Improving a minibinder against an Lrp/AsnC family regulator

The target, an Lrp/AsnC family transcriptional regulator from Chloroflexota: MDNIDLKIIAILQENGRVSNLGIGSSIGISEGTVRRRLKHLLDNKIINIAAIPDLERMGYNASALVGIQTDPDKIESVADRLCELSEIQYVTLTTGSFDIFVWIALPTAKELGVFLREKLGLTPGIRRTETFVSLSTKKPTFSNKNGLESSKLSS

The starting minibinder: RRLTFRERFVEVLDRFAEDEDLLVLSMDFDRPYVTFRLGGRYFALYADRRDLDRLYVEEIERR

A model of the two together, with the target as the first chain:
């Protein structure tokens, strides 16, 4: 992956619907070069192009980060089960006092409350949880760009 | 059918949540001890360690 690939990725991070011709015009390369590079990026799963909804504007107004401690031999099985739940947007295994952290988003505080006590509360293998209700989300998407990509791409 | 300990906790919490939003703040199934917020007030639900069929609810300070 080289500087051309990084420029293609940066453009798509700003607007995922830009055409191959539009990308090529923006960075001074042919549409055919863009097409081949982009195919490689997608085929090797270096990038994925998908819609990123704004959950609050879609009516998901209750969210929380939940730390989960499991039985020692059940970390993987609990994590796998949690990955099946559509209410959970993010599942990560961690070090520290908790074994798993999850991000949960639901339309209302009532629905969040039901989910926490019924779905998490009834999941075998969970020993402890702690709920951190989100009051405000400052950076709602994962990004590895902006400052670094601007510096790298200016050439 | 015999309810598990977890099912009994959830059953009790569902009864408290009948008319108000209930938010579980923490669960600890080893003690056992659950804290929750209901109607702007904070509560603990717990069992007697010698008789897990005896459940208690008490109001606690905000965390």
């Amino acid at each position: 992956m080289d500087n051309i690939d990084l420029k293609i990725i940066a453009i798509l991070q700003e607007n995922g619907r830009v055409s191959n011709l539009g990308i090529g015009s923006s960075i001074g390369i042919s549409e055919g070069t863009v097409r081949r590079r982009l195919k490689h990026l997608l085929d090797n799963k270096i990038i994925n192009i998908a819609a990123i909804p704004d959950l609050e504007r879609m009516g998901y107004n209750a969210s929380a980060l939940v730390g989960i401690q499991t039985d020692p031999d059940k970390i993987e099985s609990v994590a796998d089960r949690l990955c099946e739940l559509s209410e959970i947007q993010y599942v990560t295994l961690t070090t520290g006092s908790f074994d798993i952290f999850v991000w949960i988003a639901l339309p209302t505080a009532k629905e969040l409350g039901v989910f926490l006590r019924e779905k998490l509360g009834l999941t075998p293998g969970i020993r402890r949880t702690e709920t951190f209700v989100s009051l405000s989300t400052k950076k709602p998407t994962f990004s590895n760009k902006n400052g670094l990509e601007s510096s790298k791409l200016s050439s | 059918r015999r309810l598990t300990f977890r099912e009994r906790f959830v059953e009790v919490l569902d009864r408290f949540a009948e008319d108000e939003d209930l938010l579980v703040l923490s669960m600890d199934f080893d003690r056992p001890y659950v804290t929750f917020r209901l109607g702007g007030r904070y509560f603990a639900l717990y069992a007697d360690r010698r008789d897990l069929d005896r459940l208690y609810v008490e109001e606690i300070e905000r965390r």

The site comprises a target helix running from about A109 to L122 and a strand from R127 to V133. The binder lays its first helix against the former and pairs its first strand with the latter. Below, positions above 63 belong to the target and all others to the binder. All structures and binding effects here are computed, and none comes from an experiment.

Following V24T+F29H, predicted binding falls sharply, and no reliable complex emerges. Originally, V24 rests against R117, and F29 against G121 and R127. Both replacements are more polar, which may spoil these contacts. The starting design stays in place.

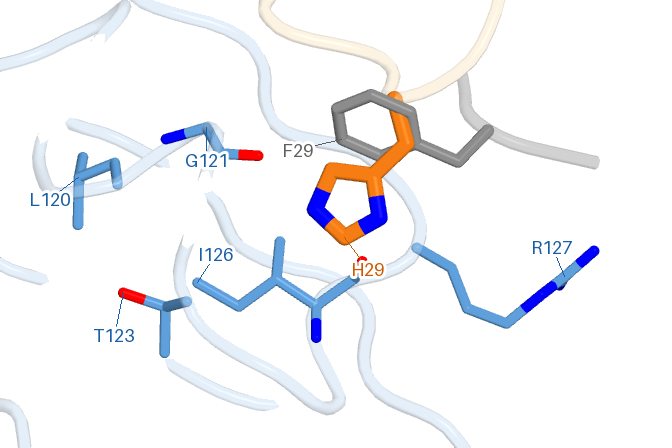
F29H near target G121, I126 and R127, with the old side chain gray, the new one orange and target residues blue. Dashes in these pictures mark polar contacts in a single prediction; the text counts only contacts that most of the models share.

According to the model, L13P+D21E+M27I greatly decreases binding, leaving the binder's position uncertain. Proline could disrupt the helix that holds L13 against R117, while branched isoleucine may fit poorly where M27 meets L120, G121 and T129.

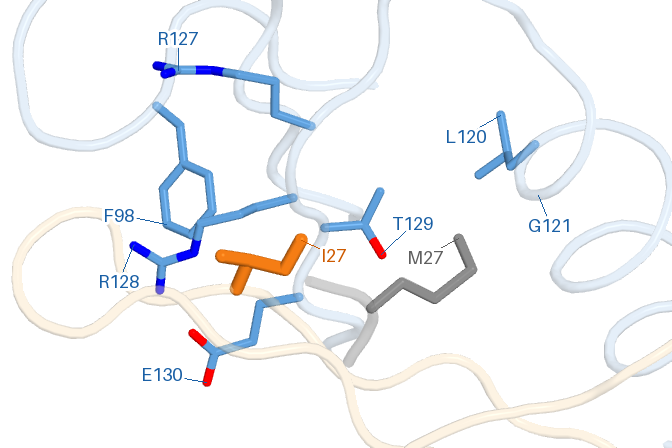
M27I, overlaid on the earlier pose, near target L120, G121 and T129.

When E7M+M27F is introduced, the predicted complex is much weaker and has no settled geometry. E7 normally touches L122. A rigid ring may be harder than flexible methionine to accommodate beside G121, though either substitution could be responsible.

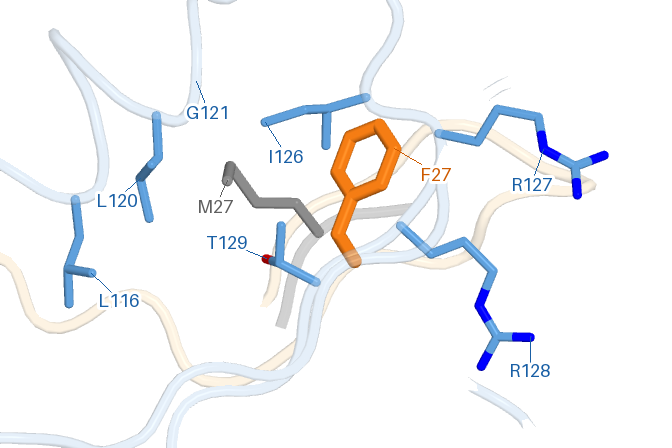
M27F, overlaid on the earlier pose, near target L120, G121 and T129.

D28Q+F29D is likely, relative to the best design so far, to be very detrimental to binding. No dependable structure results, but the pair removes both the D28 salt bridge to R128 and the ring that lies against G121 and R127.

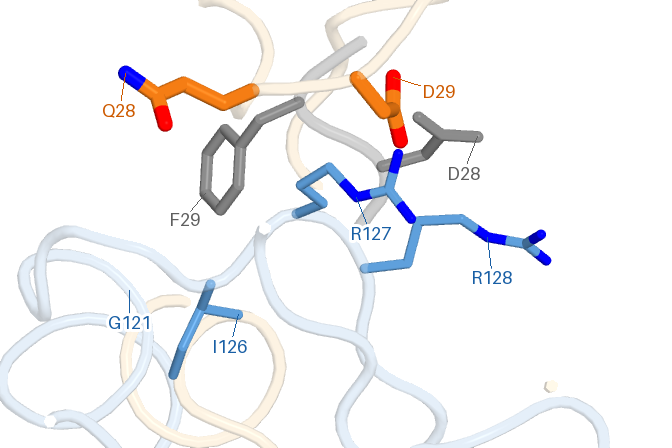
D28Q+F29D, overlaid on the earlier pose, near target G121, R127 and R128.

V10R+L25H appears inconsequential for predicted binding and is not kept. H25 preserves the backbone pairing with T131 and adds hydrogen bonds to it. However, R10 lacks valine's contact with L122, and V24 loses R117, so gains and losses may cancel.

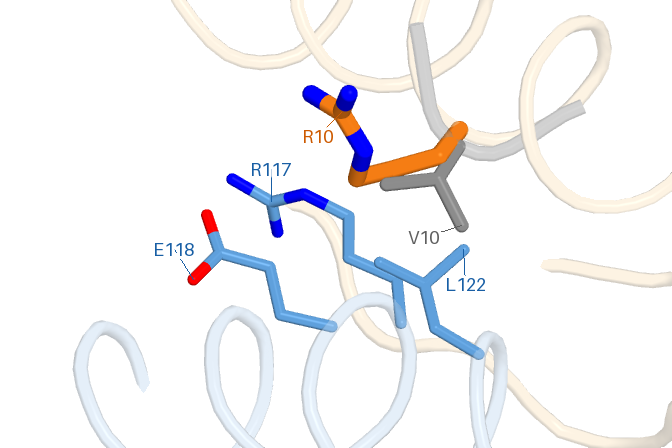
V10R near target R117, E118 and L122.

If the binder takes on L22E+F29L, its engagement will likely be severely impaired, and the model cannot place it convincingly. L22 only grazes G113 and R117. Leucine at 29 remains hydrophobic, but may be a poor stand-in for a flat ring.

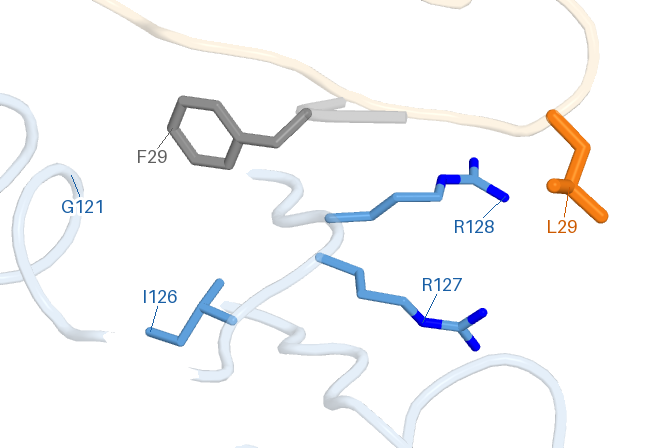
F29L, overlaid on the earlier pose, near target G121 and R127.

Following A17M+M27S, predicted binding is reduced. M17 reaches R117 better than alanine does, and S27 makes hydrogen bonds to T129, but the packing of M27 against L120, G121 and T129 disappears. The polar contacts seem not to repay that loss.

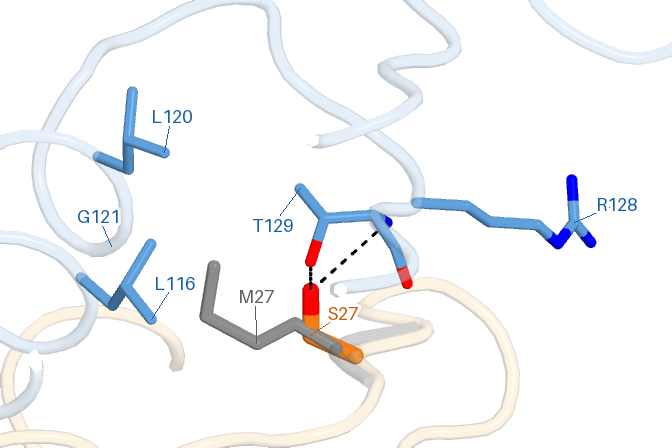
M27S near target L120, G121 and T129.

According to the model, L22R+L23T+V24A decreases binding drastically, with no trustworthy arrangement of the chains. L23 normally contacts L112 and V133, and V24 contacts R117. Stripping nonpolar surface from three consecutive strand positions plausibly undermines this patch.

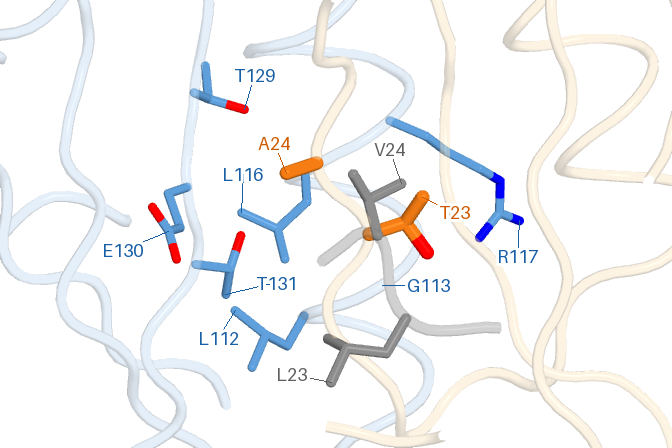
L23T+V24A, overlaid on the earlier pose, near target L112, L116 and R117.

When E7Q+M27P+D30Q is introduced, the predicted complex is far weaker and poorly defined. Proline has no backbone NH to donate, which could break the pairing of residue 27 with T129. Glutamine at 30 also forfeits the salt bridge to R127.

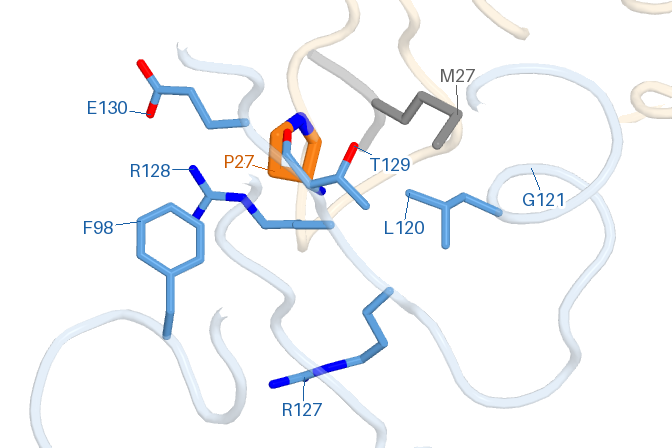
M27P, overlaid on the earlier pose, near target L120, G121 and T129.

V24P+R50D is likely beneficial for binding, and this mutant becomes the best design so far. Where valine touches only R117, the proline ring nestles against G113, L116 and R117. A backbone hydrogen bond to T131 goes and M27 loses L120, but new bonds join the L22 backbone to R117 and S26 to E130. Residue 50 makes no lasting target contact, so the proline's broader fit is the more visible explanation, although it is not tested alone.

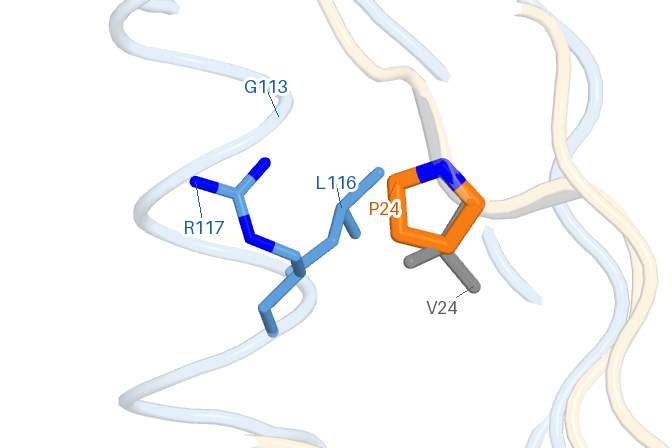
V24P near target G113, L116 and R117.

A17G+D21I+L23I appears beneficial to predicted binding and is carried forward as well. D21 touches only K110, whereas I21 covers both A109 and K110. I23 also meets A109, giving up leucine's contacts with L112 and V133, while G17 still just brushes R117. The two isoleucines may form a useful nonpolar cover for the start of the target helix.

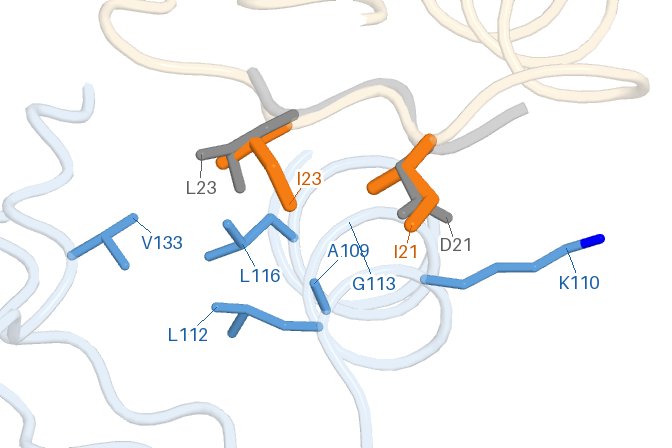
D21I+L23I near target A109, K110, L112 and V133.

If the binder takes on E7P+V10G, its engagement will likely be greatly impaired. Glycine abandons the contacts of V10 with R117, E118, G121 and L122, and P7 makes no stable contact. Nearby, R6 loses its hydrogen bonds to the backbone of G121 and I126. Both new residues favor helices poorly, so this end of the binder helix may be loosened.

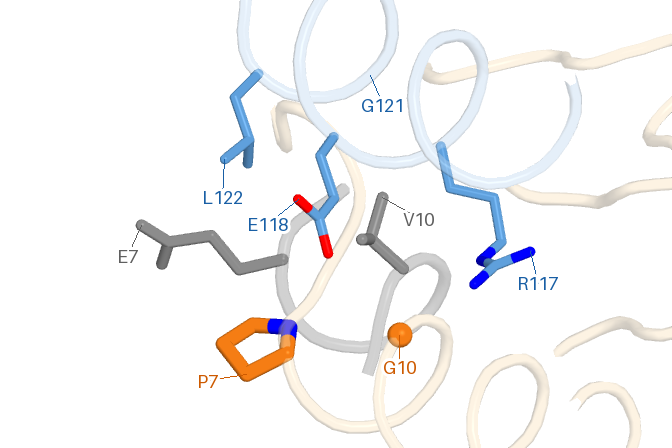
E7P+V10G near target R117, E118, G121 and L122.

Following I23L+L25M, predicted binding drops steeply, and no credible complex forms. I23 had rested on A109, with L25 paired to T131 through its backbone. Leucine at 23 is tolerated in the starting design, and these contacts do not explain so large a loss.

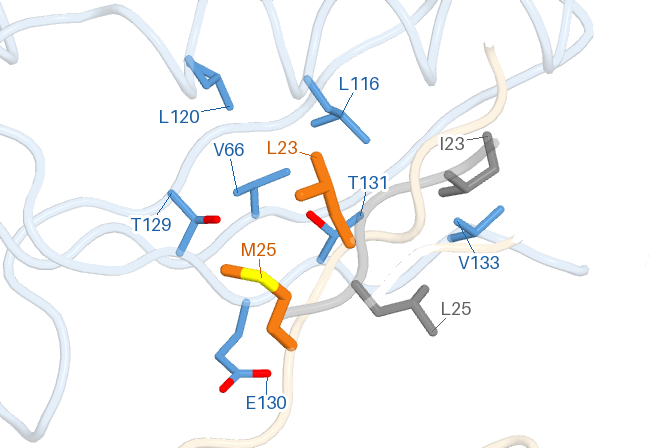
I23L+L25M, overlaid on the earlier pose, near target L116, T131 and V133.

According to the model, G17A+M27F+L52P decreases binding. F27 keeps the backbone pairing with T129 but packs against G121 instead of T129, and the bond from S26 to E130 is lost. A17 remains marginal and P52 has no regular target contact. The ring may shift the strand, or the proline may affect the fold.

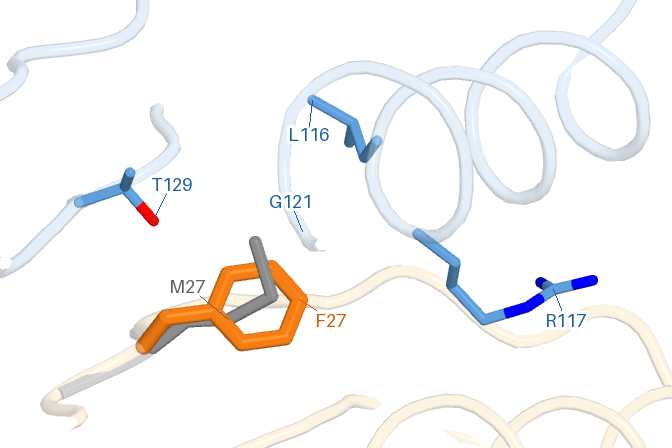
M27F near target L116, R117, G121 and T129.

When F9M+P32N is introduced, the predicted complex is tighter, giving a new best design so far. F9 makes no consistent target contact, but flexible M9 reaches R117, whose long side chain offers nonpolar surface. M27 gains G121 and F29 gains R127, while V10 loses R117 and G121, and R6 loses L122. N32 stays out of contact, yet replacing a proline in the second strand could help indirectly.

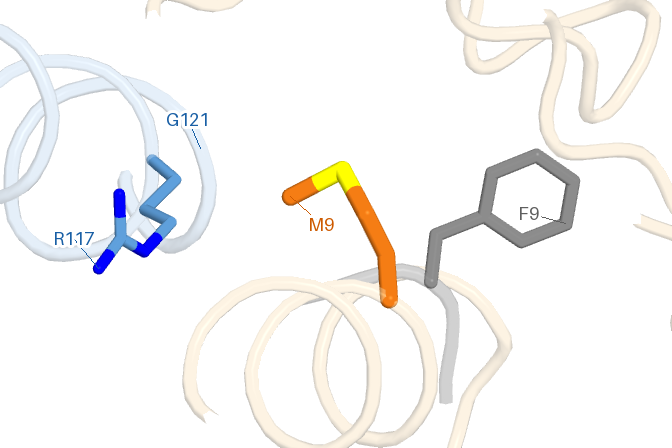
F9M near target R117 and G121.

E7N+D14V is likely to be highly detrimental to binding, and it yields no well-defined complex. E7 hardly reaches L122, whereas D14 forms a salt bridge with R117. Losing that bridge probably matters more than relieving the nearby repulsion from E118.

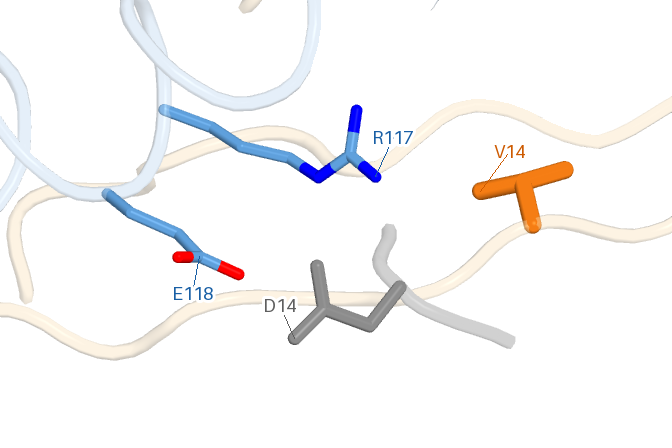
D14V, overlaid on the earlier pose, near target R117 and E118.

L25N+M27W+D30W appears detrimental to predicted binding. The backbone pairing survives, W27 reaches R117, and W30 adds contacts with D71 and P72. However, the salt bridge to R127 is gone, M9 loses R117 and I23 loses A109. The bulky rings may gain their contacts at the expense of the existing fit.

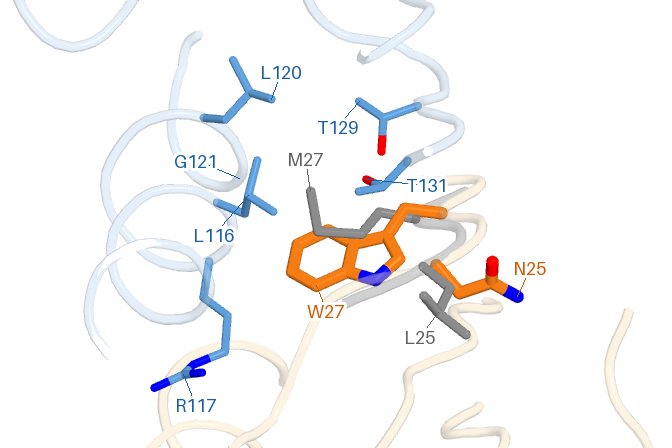
L25N+M27W near target R117, G121, T129 and T131.

If the binder takes on E7R+I21K, its engagement will likely be impaired. Residue 7 stays peripheral, but K21 only skims A109, where isoleucine covers both A109 and K110. Lost packing and a positive charge near K110 are plausible causes.

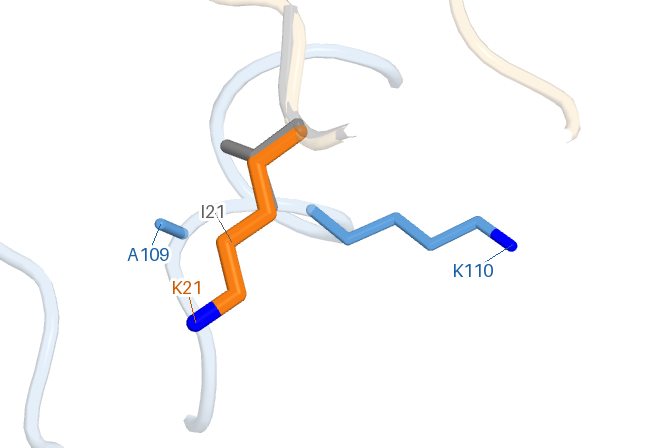
I21K near target A109 and K110.

Following E18Y+P24Q, predicted binding is greatly reduced, and the binder's placement becomes unreliable. Glutamine replaces the compact ring seated against G113, L116 and R117 with a flexible polar chain. Tyrosine may also disturb the backbone hydrogen bond from residue 18 to K110.

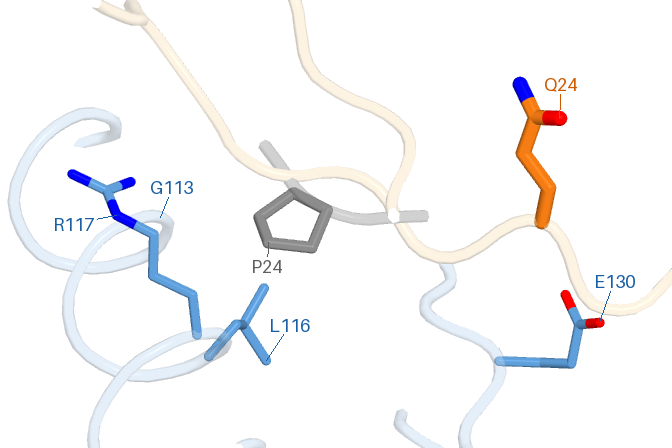
P24Q, overlaid on the earlier pose, near target G113, L116 and R117.

The best design overall carries F9M+A17G+D21I+L23I+V24P+P32N+R50D. It is predicted to bind far better than the starting design, and its interface is modelled with confidence.

Its sequence: RRLTFRERMVEVLDRFGEDEILIPLSMDFDRNYVTFRLGGRYFALYADRDDLDRLYVEEIERR

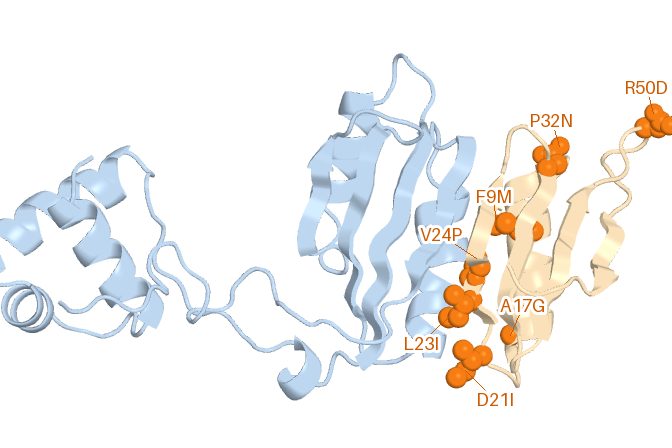
The whole final complex, with the target pale blue, the binder pale orange and side chains that differ from the start as orange spheres.

The predictions favor a binder that pairs its strand with the target's, through the backbones of residues 25, 27 and 29 to T131, T129 and R127, while covering the neighboring helix with nonpolar side chains. That means isoleucines at 21 and 23 by A109, proline at 24 against G113, L116 and R117, M9 and L13 along R117, and V10 by L122. Methionine at 27 and phenylalanine at 29 suit the surface around G121, as every mutant replacing either fares worse. Around this core, the models favor acidic residues at 14 and 30 for R117 and R127, S26 for E130, and R6 for the backbone of G121 and I126.

They argue against proline or glycine where the binder helix grips the target, proline at the paired position 27, lysine near K110, and trading packing or salt bridges for extra bulk or polar contacts. Because every mutant combines substitutions, these preferences for individual positions remain inferences.